# Mutating a minibinder against acetylserotonin O-methyltransferase

The target was acetylserotonin O-methyltransferase from an amniote, possibly a single domain of it.

Target sequence: MKTGAGHPHAPVLCPPAGCSGALAKECVALYPACRVTVFDIPEVVQMAEKHFSFAGEERISFREGDFFTDPLPHADLYILARVLHDWSDEKCSQLLARIHHACKAGGGVLVIESLLDPDGRGPLTTQLYSLNMLVQTEGRERTAAQYRALLAPAGFPRVHCRRTGGTYDAVLARK

Starting binder sequence: MSKKLKITEEDEKFYLFILEQFGTSDKEEVVELIKDRFEKKNPDPEYTEAFIERFELLYDEINR

Folding the sequences together gives this model.
């Protein structure tokens, strides 16, 4: 059994909203040995490359593609920042299955989203985000339990949630 | 009572932006649009109900 020591790919970033380069930069700053692939549609990738001085930064690479249809990079960790809230449960399950296939043994997914309270009745800001999702997307905001219900059947049953006290929360799920 | 719902300036601004996207500021019309859109996405009556309840409280507070 390979110990996994020879390939330190950490995150594959699939973030919306032009923050993928900044998140990649933070990852390599916090974890100097990690390598990050920013994987997104051409428009997002091109904007991220333009906004970051990557001269000499060999730990961050960019790869254009559609994460629903194009081959995913193999990685230890996949970070989905403001991704799953755009999509229906069916689409989320499809993406997570593709990620599971590409994900290395012992790896996982980090979901960064704004979580609804367990009863779905707050926080107010997250409910407004969900109302906006009704207008803009196929998706909605979800509770932690609803994210667990997507992640566990997709092969990531070891789920841990952290509320950050800020706008966005974290759901870490491992194989 | 308005004291039951804590509304920030950011929440109010976002609410008004969302109403512009619906194309109506009539309470009952927005509620019907919300129900219609949730029906298409994944009808979870509990979360739809919670959402409408909170929207109606916000609407009433802002349009006092």
């Amino acid at each position: 059994m390979k110990t996994g020591a020879g390939h330190p790919h950490a995150p594959v970033l699939c973030p919306p909203a032009g923050c993928s380069g900044a998140l990649a930069k933070e990852c390599v700053a916090l974890y100097p040995a990690c390598r990050v692939t920013v994987f997104d549609i051409p428009e997002v990738v091109q904007m991220a490359e333009k906004h970051f001085s990557f001269a000499g930064e060999e730990r961050i690479s960019f790869r254009e593609g559609d994460f629903f249809t194009d081959p995913l990079p193999h990685a230890d960790l996949y970070i989905l920042a403001r991704v799953l809230h755009d999509w229906s449960d069916e689409k989320c399950s499809q993406l997570l299955a593709r990620i599971h296939h590409a994900c290395k043994a012992g790896g996982g997914v980090l979901v960064i989203e704004s979580l609804l309270d367990p009863d779905g009745r707050g926080p107010l800001t997250t409910q407004l985000y969900s109302l906006n999702m009704l207008v803009q997307t196929e998706g909605r905001e979800r509770t932690a339990a609803q994210y667990r219900a997507l992640l566990a059947p997709a092969g990531f049953p070891r789920v841990h949630c952290r509320r950050t006290g800020g706008t966005y929360d974290a759901v870490l799920a491992r194989k | 009572m308005s004291k039951k719902l804590k509304i920030t300036e950011e929440d109010e601004k976002f609410y008004l932006f969302i109403l512009e996207q619906f194309g109506t500021s009539d309470k009952e019309e927005v509620v019907e649009l919300i129900k219609d859109r949730f029906e298409k996405k994944n009808p979870d009556p509990e979360y739809t109900e919670a959402f409408i309840e909170r929207f109606e409280l916000l609407y009433d507070e802002i349009n006092r």

All structures and binding outcomes below were computed, and none was measured in an experiment.

## 1. Lys41Arg

Lys41, on the binder's second helix, became arginine. The lysine had no assignable contacts, because the starting design could not be placed reliably on the target. Versus that design, the variant was predicted to be a far stronger binder.

Arg41 hydrogen-bonded to the target backbone at Met133, Leu134, Thr137 and Gly139, and packed against Leu134 and Glu138. A target helix gives way to a loop here, and arginine's broad guanidinium group probably bridged exposed carbonyls better than lysine's amine could. This variant became the reference, the best design so far and the base for further mutation.

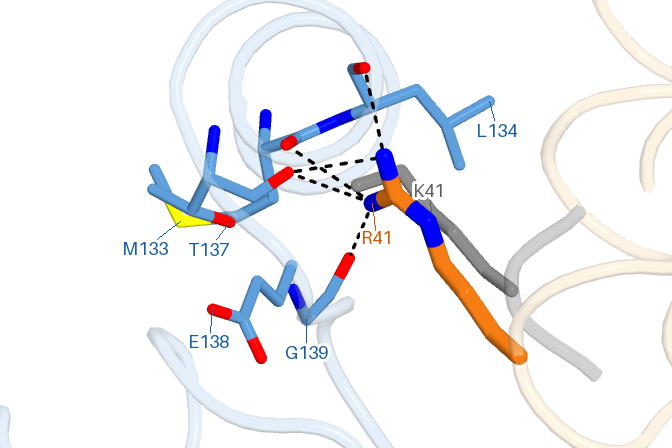
Lys41Arg, with the old side chain in gray, the new one in orange, and target Met133, Leu134, Thr137, Glu138 and Gly139 in blue. Throughout, dashed lines are the polar contacts of just the one model drawn; some don't hold up in repeat predictions, and the text doesn't count them.

## 2. Phe22Tyr

On the binder's first helix, Phe22 lay against target Leu131 and Val135. It was changed to tyrosine, and the predicted outcome was a steep decline in binding.

The binder no longer had a dependable placement. The added hydroxyl was probably costly to bury among nonpolar side chains.

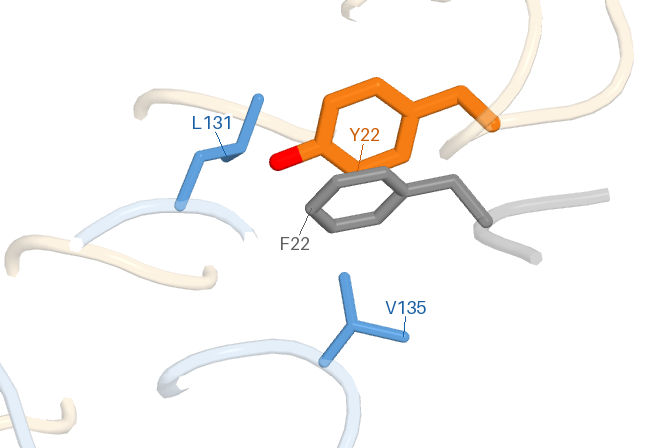
Phe22Tyr beside target Leu131 and Val135.

## 3. Phe38Ala

Phe38, on the binder's second helix, touched target Leu134 and Arg140. When Phe38Ala was introduced into the reference, modelled binding was essentially unchanged.

Alanine only grazed Leu134, and the binder shifted. Its Ile7, Ile18 and Arg37 gained contacts with target Leu124, Leu128 and Val135, respectively, while its Tyr47 lost contacts. These changes may have offset one another. The mutation was not kept.

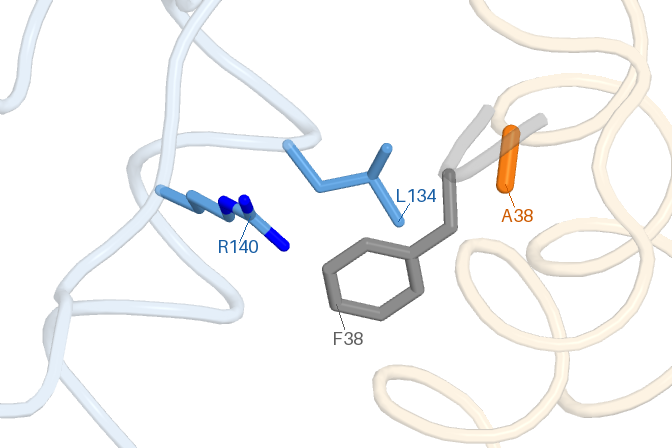
Phe38Ala beside target Leu134 and Arg140.

## 4. Phe14Val

Valine replaced the binder's Phe14, a first-helix residue resting on target Leu128, Tyr129 and Asn132. Compared with the reference, this variant was predicted to be the weaker binder.

Valine reached only Leu128. Elsewhere, binder Tyr15, Phe22 and Ile34 lost contacts, while Arg54 and Leu58 gained some. The small, branched side chain apparently could not cover the surface that the ring had spanned.

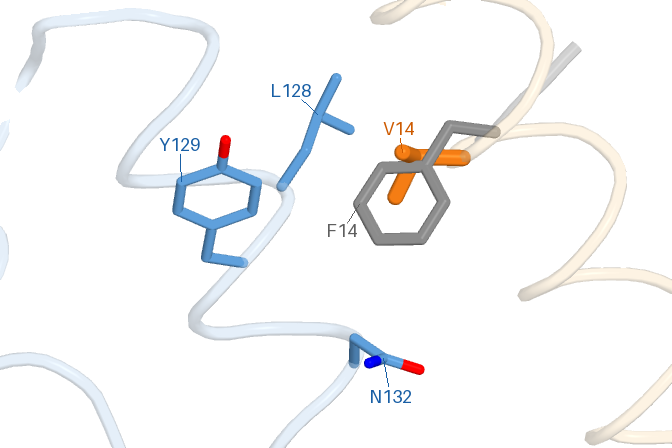
Phe14Val with target Leu128, Tyr129 and Asn132.

## 5. Asp11Thr

Asp11, on the binder's first helix, sat against target Leu124 and Leu128. It was mutated to threonine, and computed binding declined.

Threonine scarcely met either leucine, although binder Leu58 gained contact with target Leu128. Lost packing, lost charge or threonine's poor fit in helices could each have contributed.

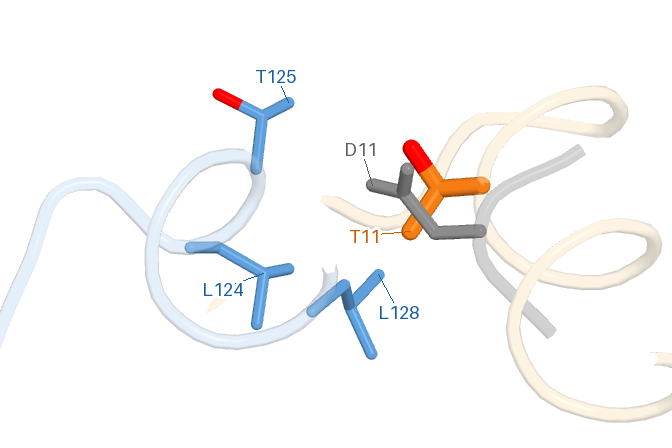
Asp11Thr near target Leu124, Thr125 and Leu128.

## 6. Arg37Asn

Arg37, on the binder's second helix, packed against target Leu134 and hydrogen-bonded to its backbone. When asparagine took its place, predicted binding weakened.

Asn37 kept the packing but lost the hydrogen bond, probably for lack of reach. A new bond from binder Arg41 to the backbone of target Glu138 did not appear to compensate.

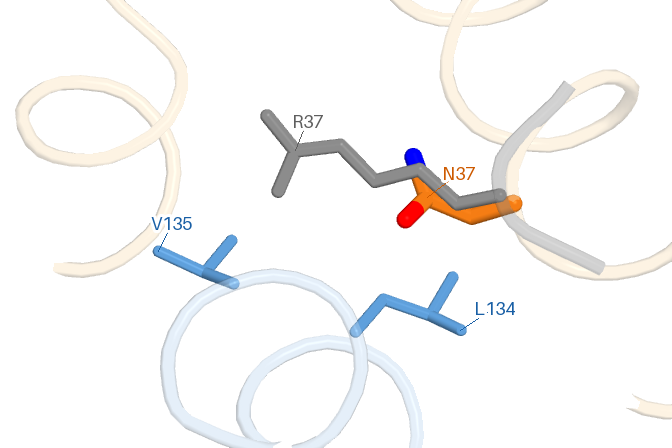
Arg37Asn beside target Leu134 and Val135.

## 7. Arg41His

Histidine replaced binder Arg41, which had bonded to the target backbone at Met133, Leu134, Thr137 and Gly139. Against the reference, the variant was expected to bind less well.

His41 merely packed against target Glu138, while binder Asn42 picked up contacts with target Ser88 and Asp89. The shorter, mostly neutral histidine seemed unable to reproduce arginine's hydrogen bonds.

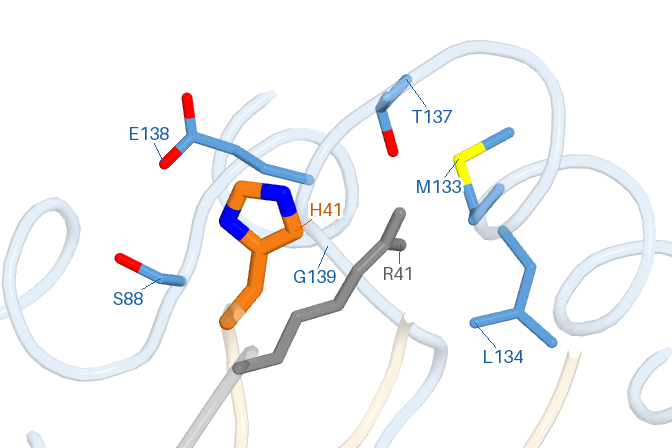
Arg41His with target Ser88, Met133, Leu134 and Thr137 to Gly139.

## 8. Asp11Glu

Binder Asp11, in contact with target Leu124 and Leu128, was lengthened to glutamate. The computed result was no appreciable change in binding.

Glu11 retained both leucine contacts and hydrogen-bonded to target Thr125. Binder Ile7 also gained packing, but Ile34, Arg54 and Phe55 lost some, perhaps cancelling the benefit. The reference kept aspartate.

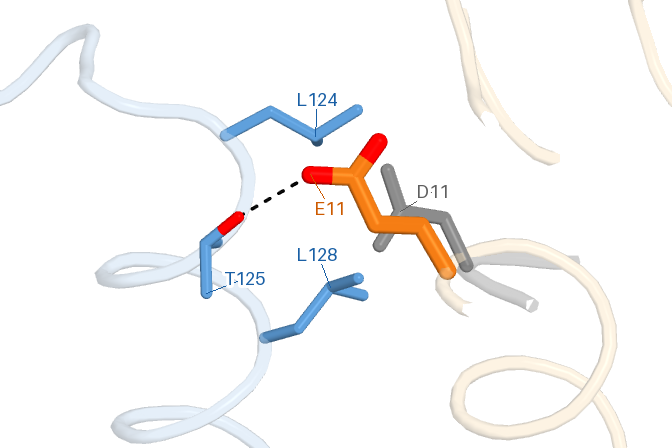
Asp11Glu near target Leu124, Thr125 and Leu128.

## 9. Arg41Glu

Binder Arg41 donated hydrogen bonds to the end of the target helix and the adjoining loop. When glutamate was introduced there, modelled binding was weakened.

Glu41 only brushed target Ser88, Glu138 and Arg140, and binder Tyr47 lost contact with target Gln146. A carboxylate cannot donate hydrogen bonds to carbonyls, which probably accounted for the decline.

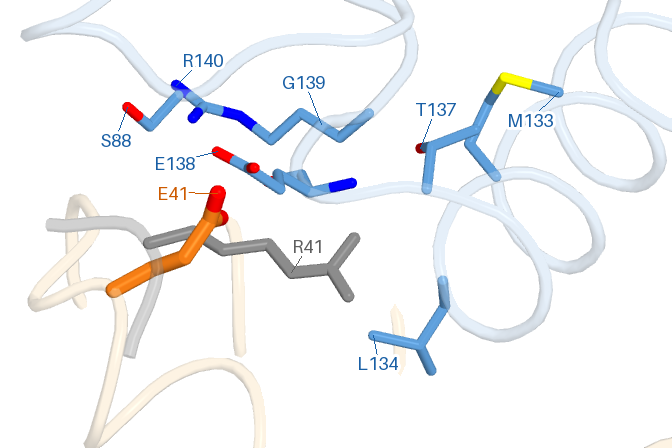
Arg41Glu with target Ser88, Met133, Leu134 and Thr137 to Arg140.

## 10. Arg54Met

Arg54, on the binder's third helix, became methionine. The arginine had packed against target Arg121 and Gln127, hydrogen-bonding to Gln127 and to the Arg121 backbone. Versus the reference, the variant was predicted to be the stronger binder.

Met54 kept the packing without the hydrogen bonds. Binder Arg41 gained a bond to the backbone of target Glu138, and binder Phe51 reached target Leu134. Removing a positive charge beside target Arg121 may have been worth more than the lost bonds. The mutation joined Lys41Arg in the reference.

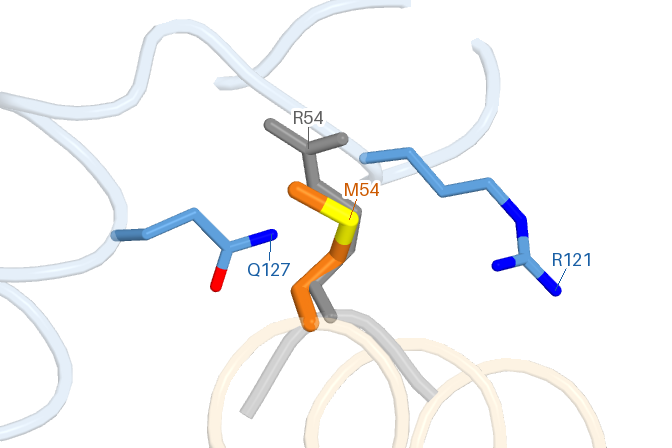
Arg54Met beside target Arg121 and Gln127.

## 11. Phe14Lys

Binder Phe14 still covered target Leu128, Tyr129 and Asn132. It was changed to lysine, and the prediction was a decline in binding.

Lysine made only glancing contact with Leu128 and Tyr129. As with valine, losing the broad aromatic face was the likely cause, and a long, charged chain seemed no substitute.

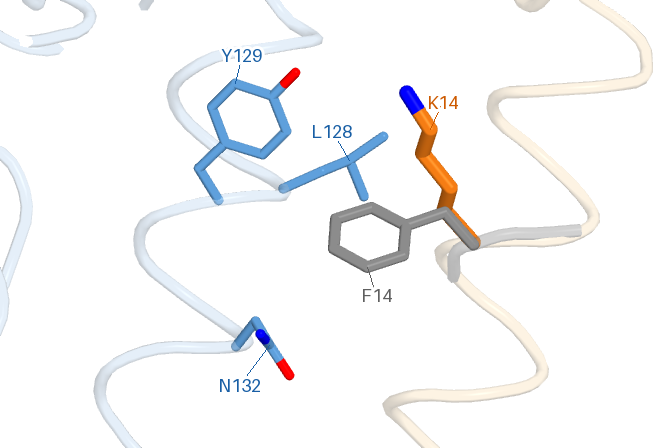
Phe14Lys with target Leu128, Tyr129 and Asn132.

## 12. Arg41Gln

Binder Arg41 now bonded to the target backbone at Met133, Leu134, Thr137, Glu138 and Gly139. With glutamine in its place, computed binding was weakened.

Gln41 kept only the bond to Glu138, and binder Ile34 and Phe51 lost some packing. An amide can donate hydrogen bonds, but this one probably lacked the reach to span the site.

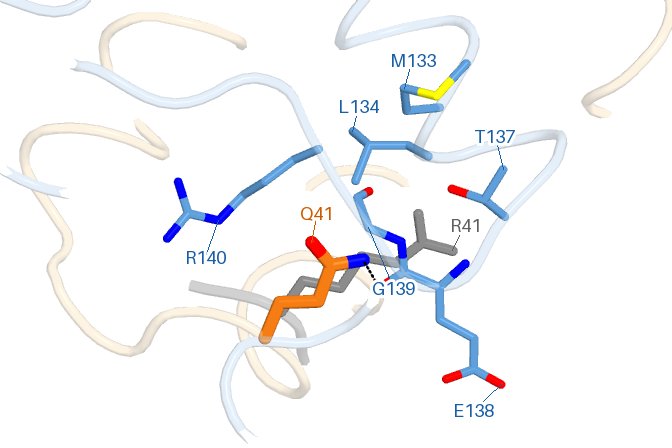
Arg41Gln with target Met133, Leu134 and Thr137 to Arg140.

## 13. Glu53Met

Methionine replaced Glu53, which had formed a salt bridge from the binder's third helix to target Arg121. Relative to the reference, the variant was predicted to bind more weakly.

Met53 found no lasting contact with the target, so the lost charge pair was the likely cause. Together with Arg54Met, this suggested that Arg121 favored a more negative binder surface nearby.

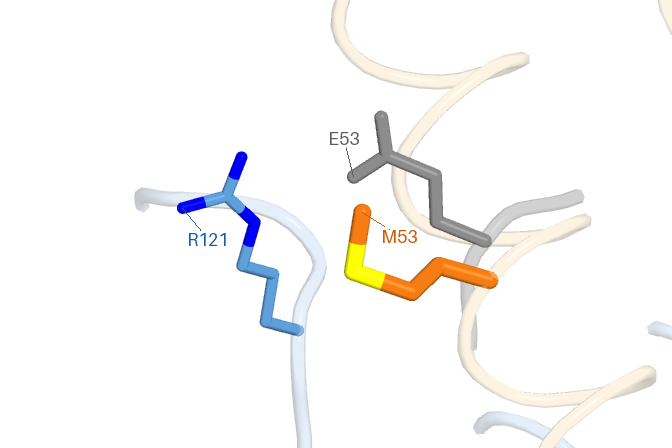
Glu53Met beside target Arg121.

## 14. Tyr47Glu

Tyr47, on the binder's third helix, hydrogen-bonded to the backbone of target Pro118 and touched Gly120, Thr143 and Gln146. It was mutated to glutamate, and the modelled outcome was improved binding.

Glu47 formed a salt bridge with target Arg140 and a hydrogen bond with Gln146. Binder Asp44 also bonded to Gln146, while binder Arg41 lost its bond to target Leu134. The new polar pairings probably outweighed those given up. This variant became the reference.

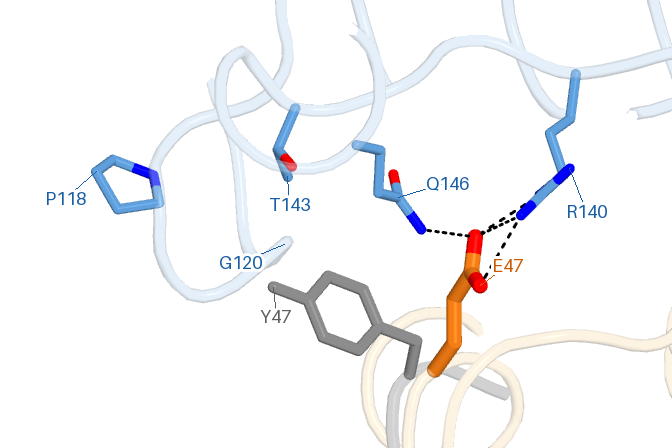
Tyr47Glu with target Pro118, Gly120, Arg140, Thr143 and Gln146.

## 15. Asp11Ala

In this reference, binder Asp11 rested on target Leu128. When alanine was introduced, predicted binding fell.

Ala11 hardly reached Leu128, and binder Arg41 and Phe51 lost some packing. Alanine suits helices, so helix stability alone seemed unlikely to explain this position. Glutamate, the only tolerated replacement, had preserved both charge and packing, and the contacts did not reveal which mattered more.

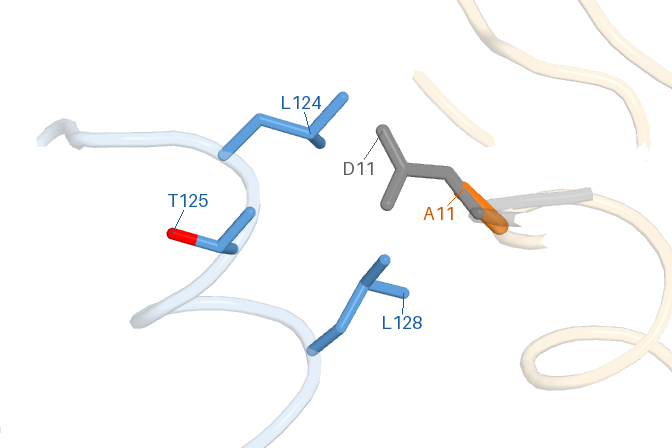
Asp11Ala near target Leu124, Thr125 and Leu128.

## 16. Phe17Met

Phe17, on the binder's first helix, only skimmed target Asn132 and Gln136 before being changed to methionine. Versus the reference, the variant was expected to bind about equally well.

Met17 made no persistent target contact, and binder Phe51 lost touch with target Gln127. Position 17 probably contributed little with either side chain, and phenylalanine stayed.

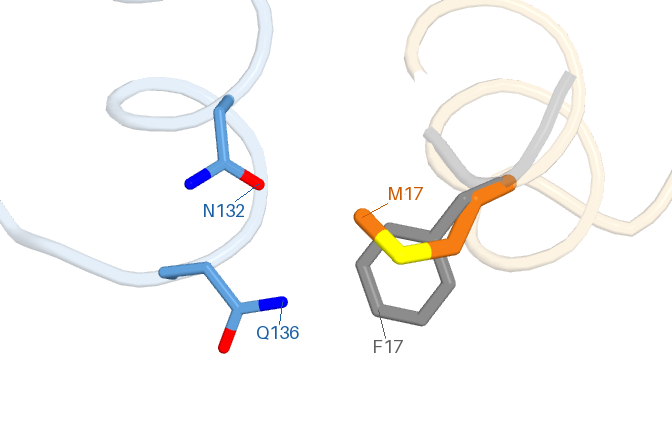
Phe17Met near target Asn132 and Gln136.

## 17. Arg41Ala

Binder Arg41, bonded to the target backbone at Met133, Thr137, Glu138 and Gly139, was cut back to alanine. The computed outcome was a large decline in binding.

Ala41 had only faint contact with target Ser88, Asp89 and Glu138, and binder Asp44 lost its bond to target Gln146. A methyl group offers no hydrogen bonds and little packing, which likely left this part of the interface unanchored.

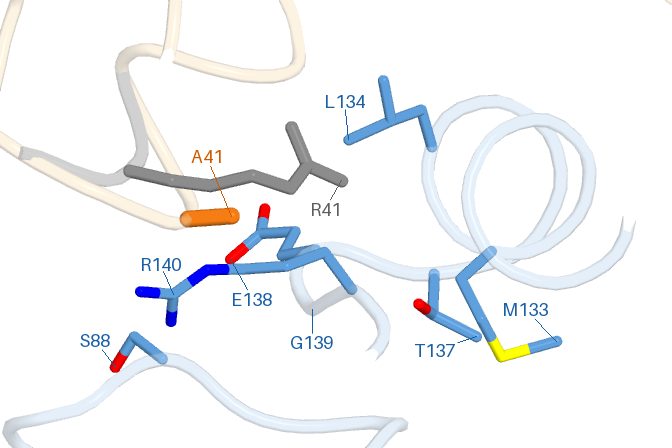
Arg41Ala with target Ser88, Asp89, Met133, Leu134 and Thr137 to Arg140.

## What the predictions favored

The best design carried Lys41Arg, Tyr47Glu and Arg54Met. Its interface was modelled with confidence, and it was predicted to bind far better than the start.

Final binder sequence: MSKKLKITEEDEKFYLFILEQFGTSDKEEVVELIKDRFEKRNPDPEETEAFIEMFELLYDEINR

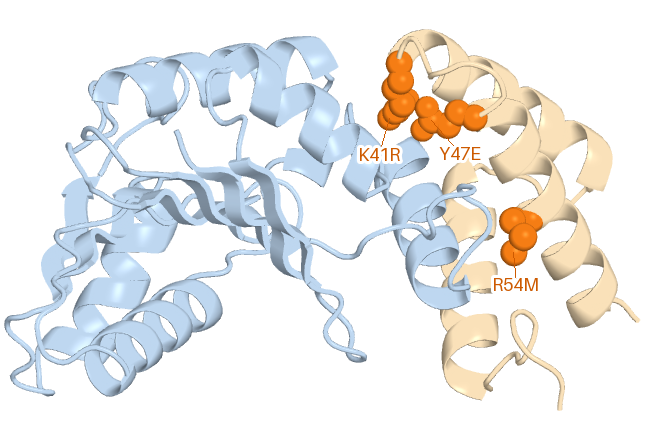
The final complex, with the target in pale blue, the binder in pale orange and the mutated side chains as orange spheres.

Above all, the predictions favored arginine at binder position 41, bonding to the target backbone at Met133 and the loop from Thr137 to Gly139. Lysine, histidine, glutamate, glutamine and alanine all fell short. Nearby, binder Arg37 reached the backbone of target Leu134 where asparagine did not.

Along the target helix from Leu128 to Val135, they favored nonpolar aromatic rings at binder positions 14 and 22, with aspartate or glutamate at 11. The changes to avoid were valine or lysine at 14, threonine or alanine at 11, and especially an added hydroxyl at 22. Binder Phe17 tolerated methionine, and Phe38 tolerated alanine with a shift in placement.

On the binder's third helix, the predictions favored complementing the target's positive charges: glutamate at 47 facing target Arg140, glutamate at 53 facing target Arg121, and neutral methionine rather than arginine at 54.